Shaping a minibinder for FliW

This site on FliW, a flagellar assembly factor from Jonesia, poses a problem of mixed chemistry. Greasy side chains lie among acids, arginines and a glycine-rich loop, so a binder has to cover nonpolar surface without stranding polar groups away from water. All structures here are computed, and each outcome comes from comparing how a prediction model rates the interfaces, with nothing measured.

The target: MTIPHTLTFLAPLPGIGVMNEVTVEPLDDAGLLFAARDQSDRRLFLLDPAPYFQDYTPTLTGETLSELGTDTPDIYVIVTPGGEHSGPSANLLAPIAVNPVSHAALQVILADEWPVRAPLTAA

The starting 65-residue binder: SLSRVIRILIEYRRKAKKKAKKLMKKNGLKSVSELIKKFPEVKNYLPPFLPGNSESELDEYFGFN

At the outset, binder helix 1 lies across target L33, F45 and Y52, helix 3 meets target R43 and L44, and helix 4 reaches target E84. Each round mutates the incumbent, the best binder so far, and mutations carry forward only when they improve on it.

Q: What do R4K and I6R do in helix 1?

A: Predicted affinity holds about level. Lysine keeps the salt bridge to target D29. Arginine at position 6 trades packing against target L120 and T121 for contact with P88 and a hydrogen bond to the L120 backbone, perhaps an even exchange.

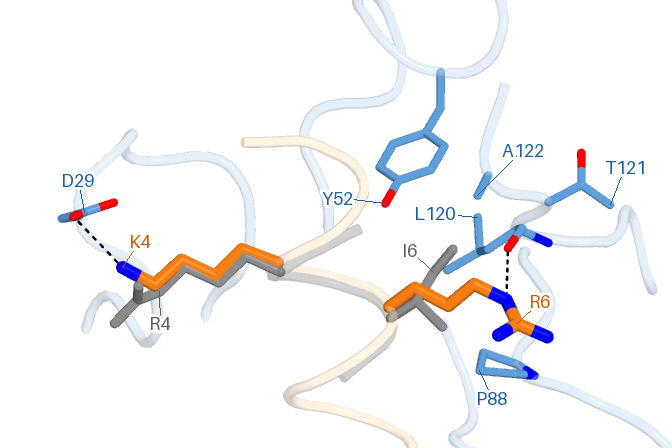
R4K and I6R near target D29, P88 and L120, with old side chains gray, new ones orange and target residues blue. The close-ups each come from a single predicted structure, whose polar contacts are dashed; the text counts only contacts that most of the models share.

Q: How about P47L in helix 3 with Y61F in helix 4?

A: The pair is predicted to strengthen binding, giving a new incumbent. Position 47 moves from target P81 to R42 and L44, while phenylalanine rests against target G83 and E84, where tyrosine made a backbone hydrogen bond to E84. Better nonpolar packing may be responsible, but neither mutation can take the credit alone.

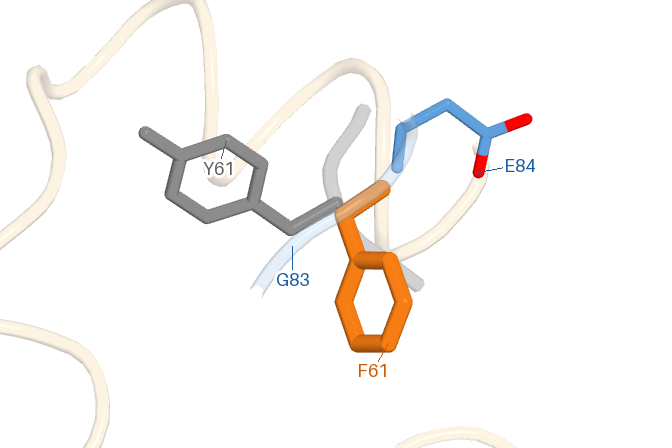
Y61F beside target G83 and E84.

Q: What follows from V5N in helix 1 and N53Y in a binder loop?

A: Predicted affinity decreases. Valine sits against target D28, L32, L33 and Y52; asparagine hydrogen bonds to D28 and Y52 but loses L32. The new tyrosine makes fuller contact with target T80, G83 and R117. A polar amide may be costly among the leucines, though the two effects cannot be separated.

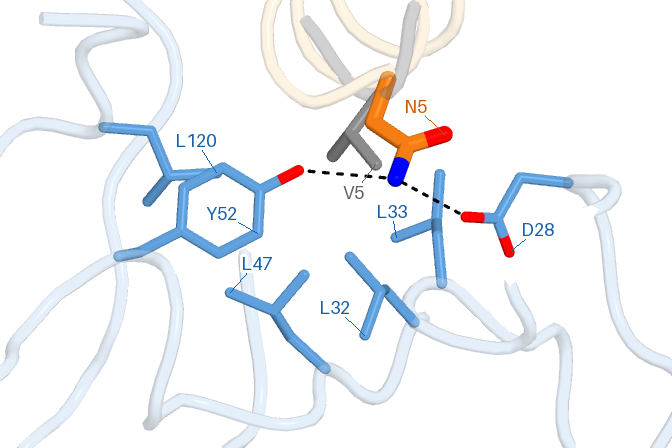
V5N among target D28, L32, L33 and Y52.

Q: What does Y12E do in helix 1?

A: The modelled interaction is essentially unchanged. Tyrosine leans on target R43 and F45, while glutamate keeps the F45 contact and forms a salt bridge with R43. The charge pair plausibly compensates for the missing ring.

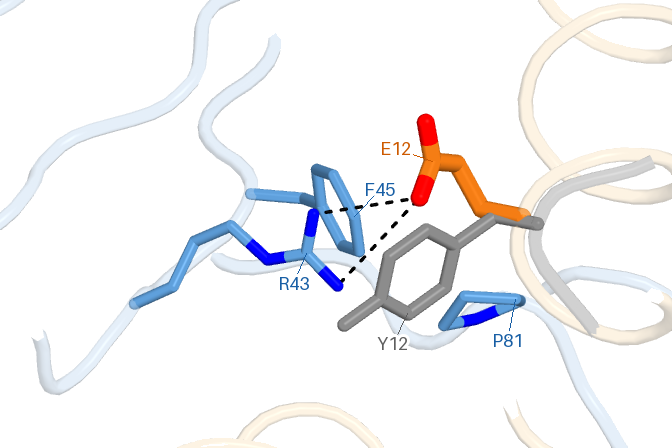
Y12E with target R43, F45 and P81.

Q: And if Y12E comes with its neighbor R13Y?

A: The design scores about the same as the incumbent. Glutamate again pairs with target R43. At position 13, arginine's hydrogen bonds to the backbone of target P81 and S86 give way to tyrosine's bonds with E84, apparently a comparable hold on that loop.

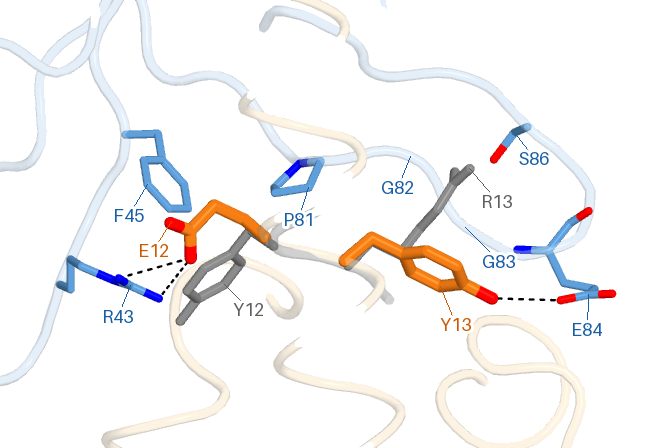
Y12E and R13Y near target R43, F45, G83 and E84.

Q: What if Y12E is paired with V5A?

A: This design is far less likely to bind, by the model, which cannot place it reliably. Since Y12E alone is tolerated, suspicion falls on alanine, probably too small to fill valine's place against target L32, L33 and Y52.

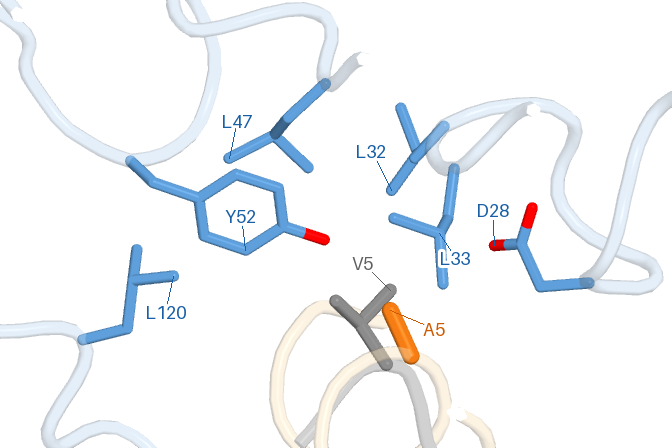
V5A with target L32, L33 and Y52.

Q: How do N44V in helix 3 and E57D in helix 4 fare?

A: They are predicted to weaken binding. Valine retains asparagine's contact with target D41 but loses R42, and the shorter aspartate gives up glutamate's salt bridge to target R117. Either loss could account for the decline.

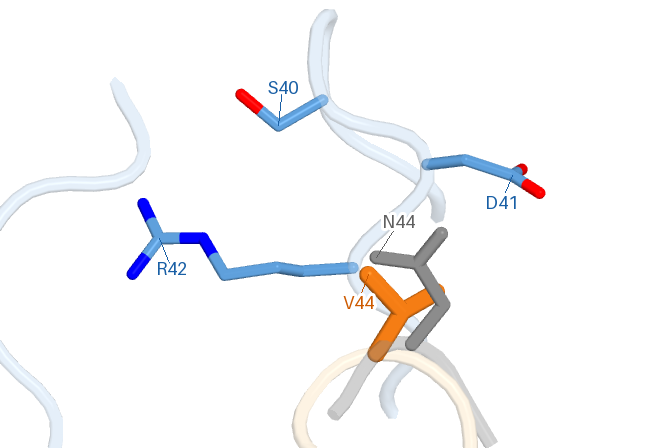
N44V beside target S40, D41 and R42.

Q: Does L2S, at the start of helix 1, make a difference?

A: Predicted affinity hardly moves. Serine preserves both the contact and the backbone hydrogen bond with target Y52, and also reaches A122 and A123. A bond made through the backbone may explain why leucine is dispensable.

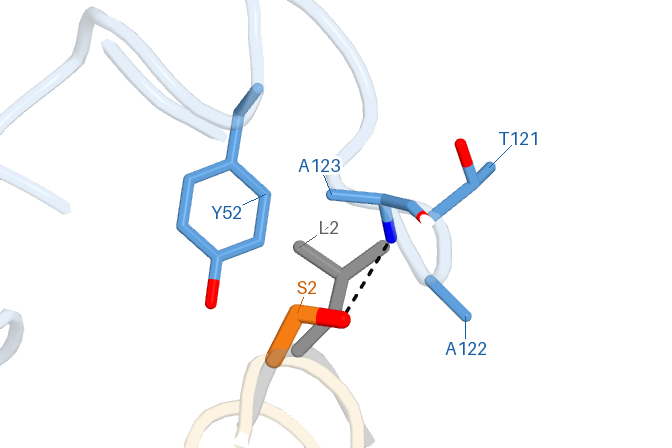
L2S near target Y52, A122 and A123.

Q: What happens when R4E reverses a charge in helix 1?

A: Predicted affinity increases, and R4E joins the incumbent. Arginine only grazes target D29 by this stage, whereas glutamate lies against D28 and D29 and hydrogen bonds to the D29 backbone. Neighboring acids should repel, so the inference is that the added packing and hydrogen bond outweigh that cost.

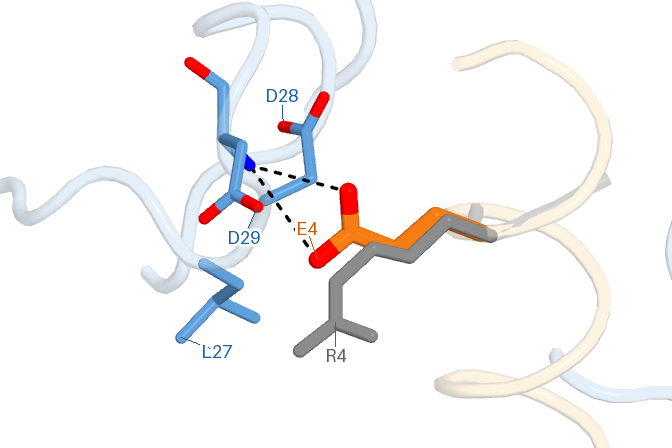
R4E beside target L27, D28 and D29.

Q: What is the effect of P48Q in helix 3?

A: The modelled interaction gets much weaker. Proline nestles against target R43, F45 and P81, with a backbone hydrogen bond to T80. Glutamine touches and hydrogen bonds to R43 alone, suggesting that a flexible polar chain cannot replace the compact ring.

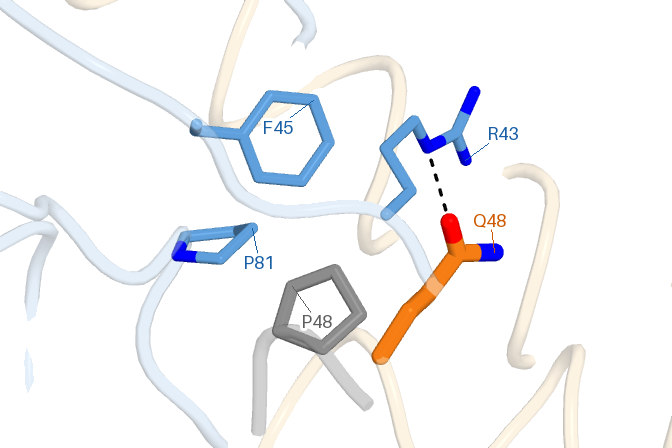
P48Q with target R43, F45 and P81.

Q: What about L9I in helix 1?

A: Predicted affinity decreases sharply. Leucine sits among target L33, F45, V79, P81 and P88, and isoleucine keeps all but F45. The side chains are isomers, so shape is the likely issue: branching nearer the backbone seems to leave F45 out of reach.

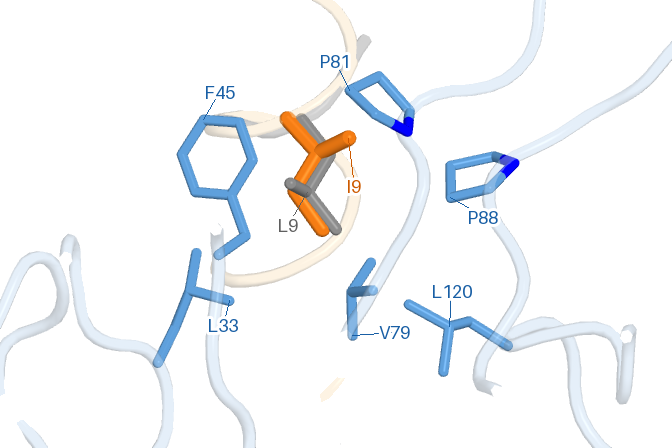
L9I among target L33, F45, V79, P81 and P88.

Q: And L9V at the same position?

A: It is far inferior by the score. Valine also misses target F45, and binder P48 loses its backbone hydrogen bond to target T80. This supports the idea that being hydrophobic is not enough for this pocket.

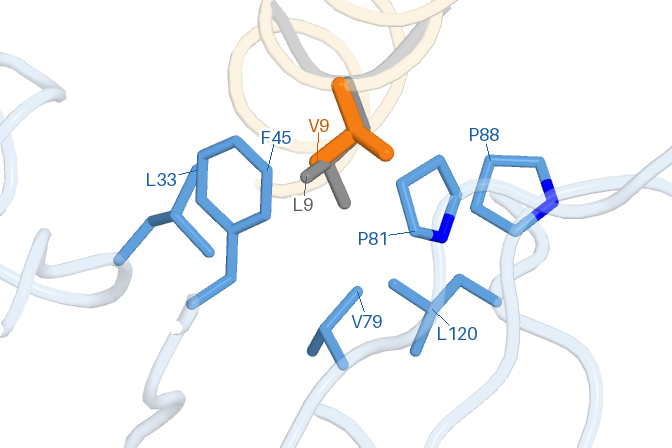
L9V with target L33, F45, V79 and P88.

Q: What comes of P48L together with E60R in helix 4?

A: The pair is predicted to weaken binding greatly. Leucine touches target R43 and L44, abandoning proline's contacts with F45, T80 and P81. Position 60 goes from brushing target E84 to having no stable partner. The resemblance to P48Q points toward the lost proline, although E60R may contribute.

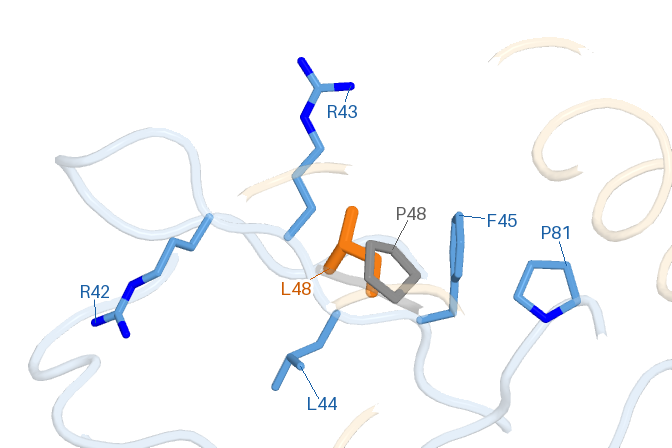
P48L near target R43, L44, F45 and P81.

Q: How does I6L play out in helix 1?

A: The modelled interaction becomes far weaker. Isoleucine lies along target L120, T121 and A122, while leucine touches P88 and L120. Binder F61 also loses its backbone hydrogen bond to target E84. A looser hold on the target's tail may matter, but I6R also shifted toward P88 without penalty in an earlier design, so the contacts explain this only partly.

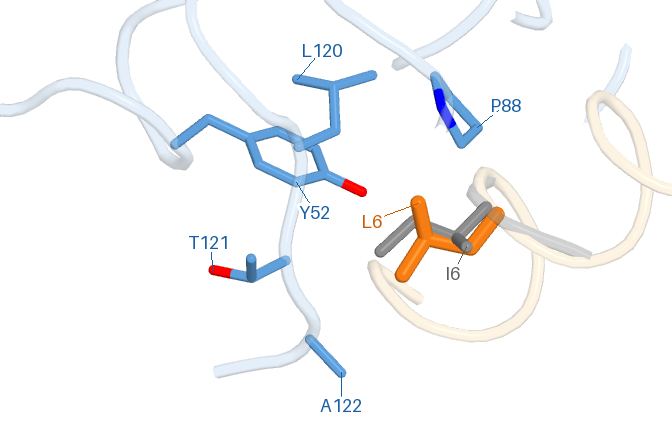
I6L beside target P88, L120, T121 and A122.

Q: What do R13F in helix 1 and P51V in helix 3 bring?

A: The design is more likely to bind, by the model, and becomes the incumbent. Phenylalanine gives up arginine's hydrogen bonds to the target backbone and lies over G82, G83 and E84. Valine touches target I16, as proline did. A flat ring may suit the exposed glycine backbone, but neither mutation is tested alone.

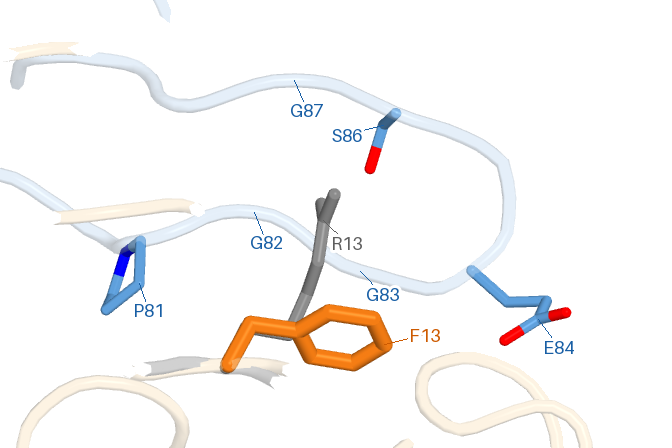
R13F with target G82, G83 and E84.

Q: What if L9Q accompanies L47P, a return to the starting proline?

A: Predicted affinity decreases steeply, and the model finds no dependable arrangement for the complex. Glutamine puts a polar group where leucine met target L33, F45 and V79, while proline removes the leucine that met target R42 and L44. Both changes could hurt.

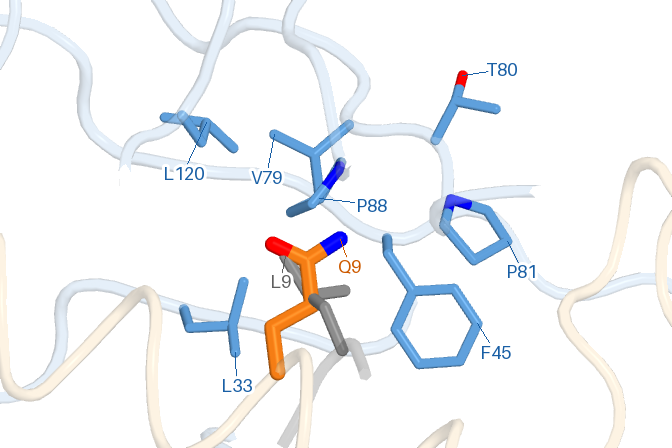
L9Q with target L33, F45, V79 and P81.

Q: What does G52A do in helix 3?

A: The modelled interaction gets stronger, and the mutation is kept. Alanine retains glycine's backbone hydrogen bond to target R117 and adds contact with T80. Its methyl group probably fills a small gap and may also steady the helix.

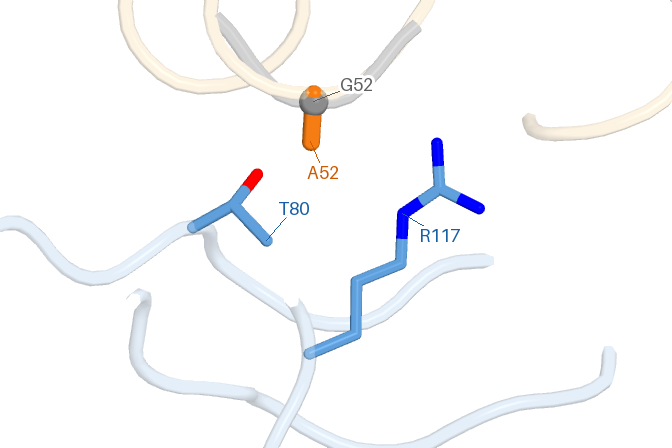
G52A beside target T80 and R117.

Q: How do L9A and N44H fare together?

A: They make binding much less likely, by the model. Of leucine's partners in the target pocket, alanine keeps only P88. Histidine preserves asparagine's hydrogen bonds to target S40 and R43 but loses contact with R42. The emptied pocket is the likelier cause, even though binder F13 now reaches target F45 and V79.

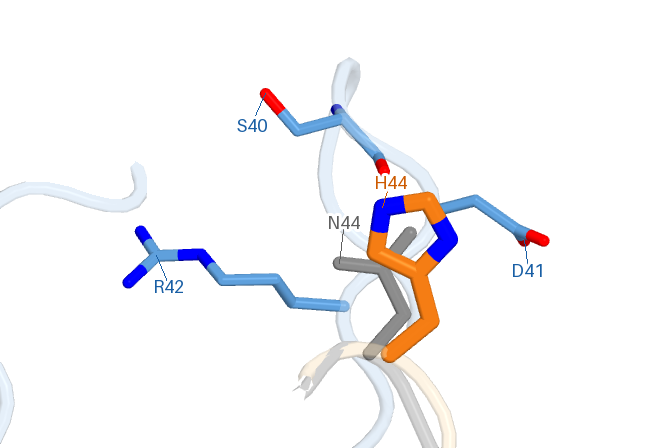
N44H near target S40, D41 and R42.

Q: What happens with E4D and I8E in helix 1?

A: The result is far inferior by the score, with no trustworthy placement on the target. In the incumbent, I8 covers target L27, D28 and L33, and E4 bonds to the target's D29 backbone. An extra acid may be repelled here, and aspartate may be too short for that bond, but their shares are unknown.

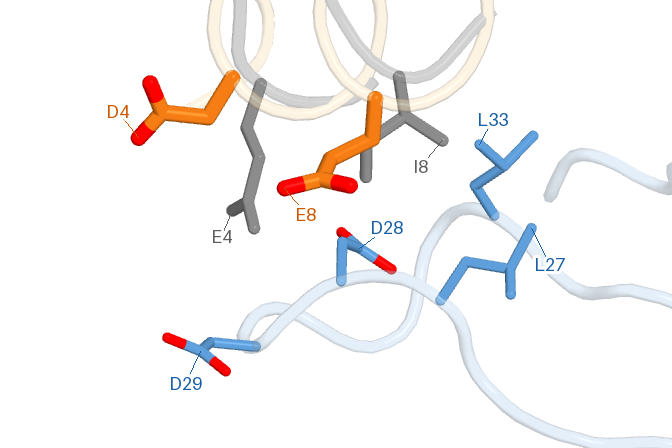
E4D and I8E with target L27, D28, D29 and L33.

The best design overall is the incumbent established by G52A. It carries R4E, R13F, P47L, P51V, G52A and Y61F, has a confidently modelled interface, and is far superior to the start by the score.

Its sequence: SLSEVIRILIEYFRKAKKKAKKLMKKNGLKSVSELIKKFPEVKNYLLPFLVANSESELDEFFGFN

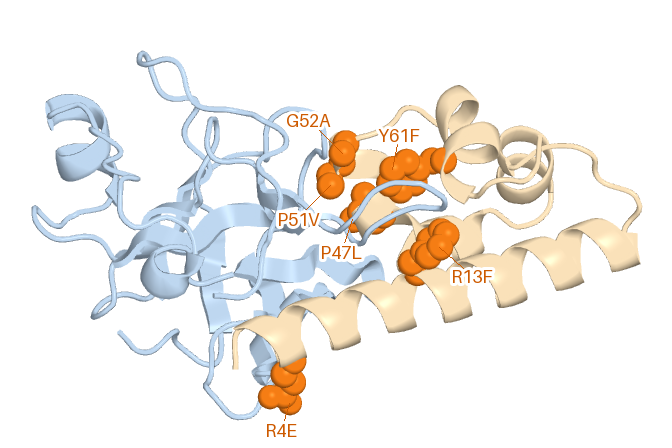
The whole final complex, with the target pale blue, the binder pale orange and side chains that differ from the start as orange spheres.

The predictions favor a closely fitted nonpolar face on binder helix 1. Its center is leucine at position 9, reaching target F45, supported by valine at 5 and isoleucine at 6, and probably isoleucine at 8. In helix 3 they favor proline at 48, against target R43, F45 and P81, and alanine at 52, against target T80.

Around that core, the model prefers glutamate at binder position 4, bonded to the target's D29 backbone. Phenylalanines at 13 and 61 along the target's glycine-rich loop, leucine at 47 and valine at 51 belong to favored pairs, so their individual worth is uncertain. Binder positions 2 and 12 are more forgiving, accepting serine and glutamate respectively.

By these predictions, the things to avoid are small or polar residues at binder positions 5 and 9, replacing proline 48, and probably an acid at 8. Even swapping leucine and isoleucine at 6 or 9 is strongly disfavored, which suggests that this target selects for side-chain shape as well as greasiness.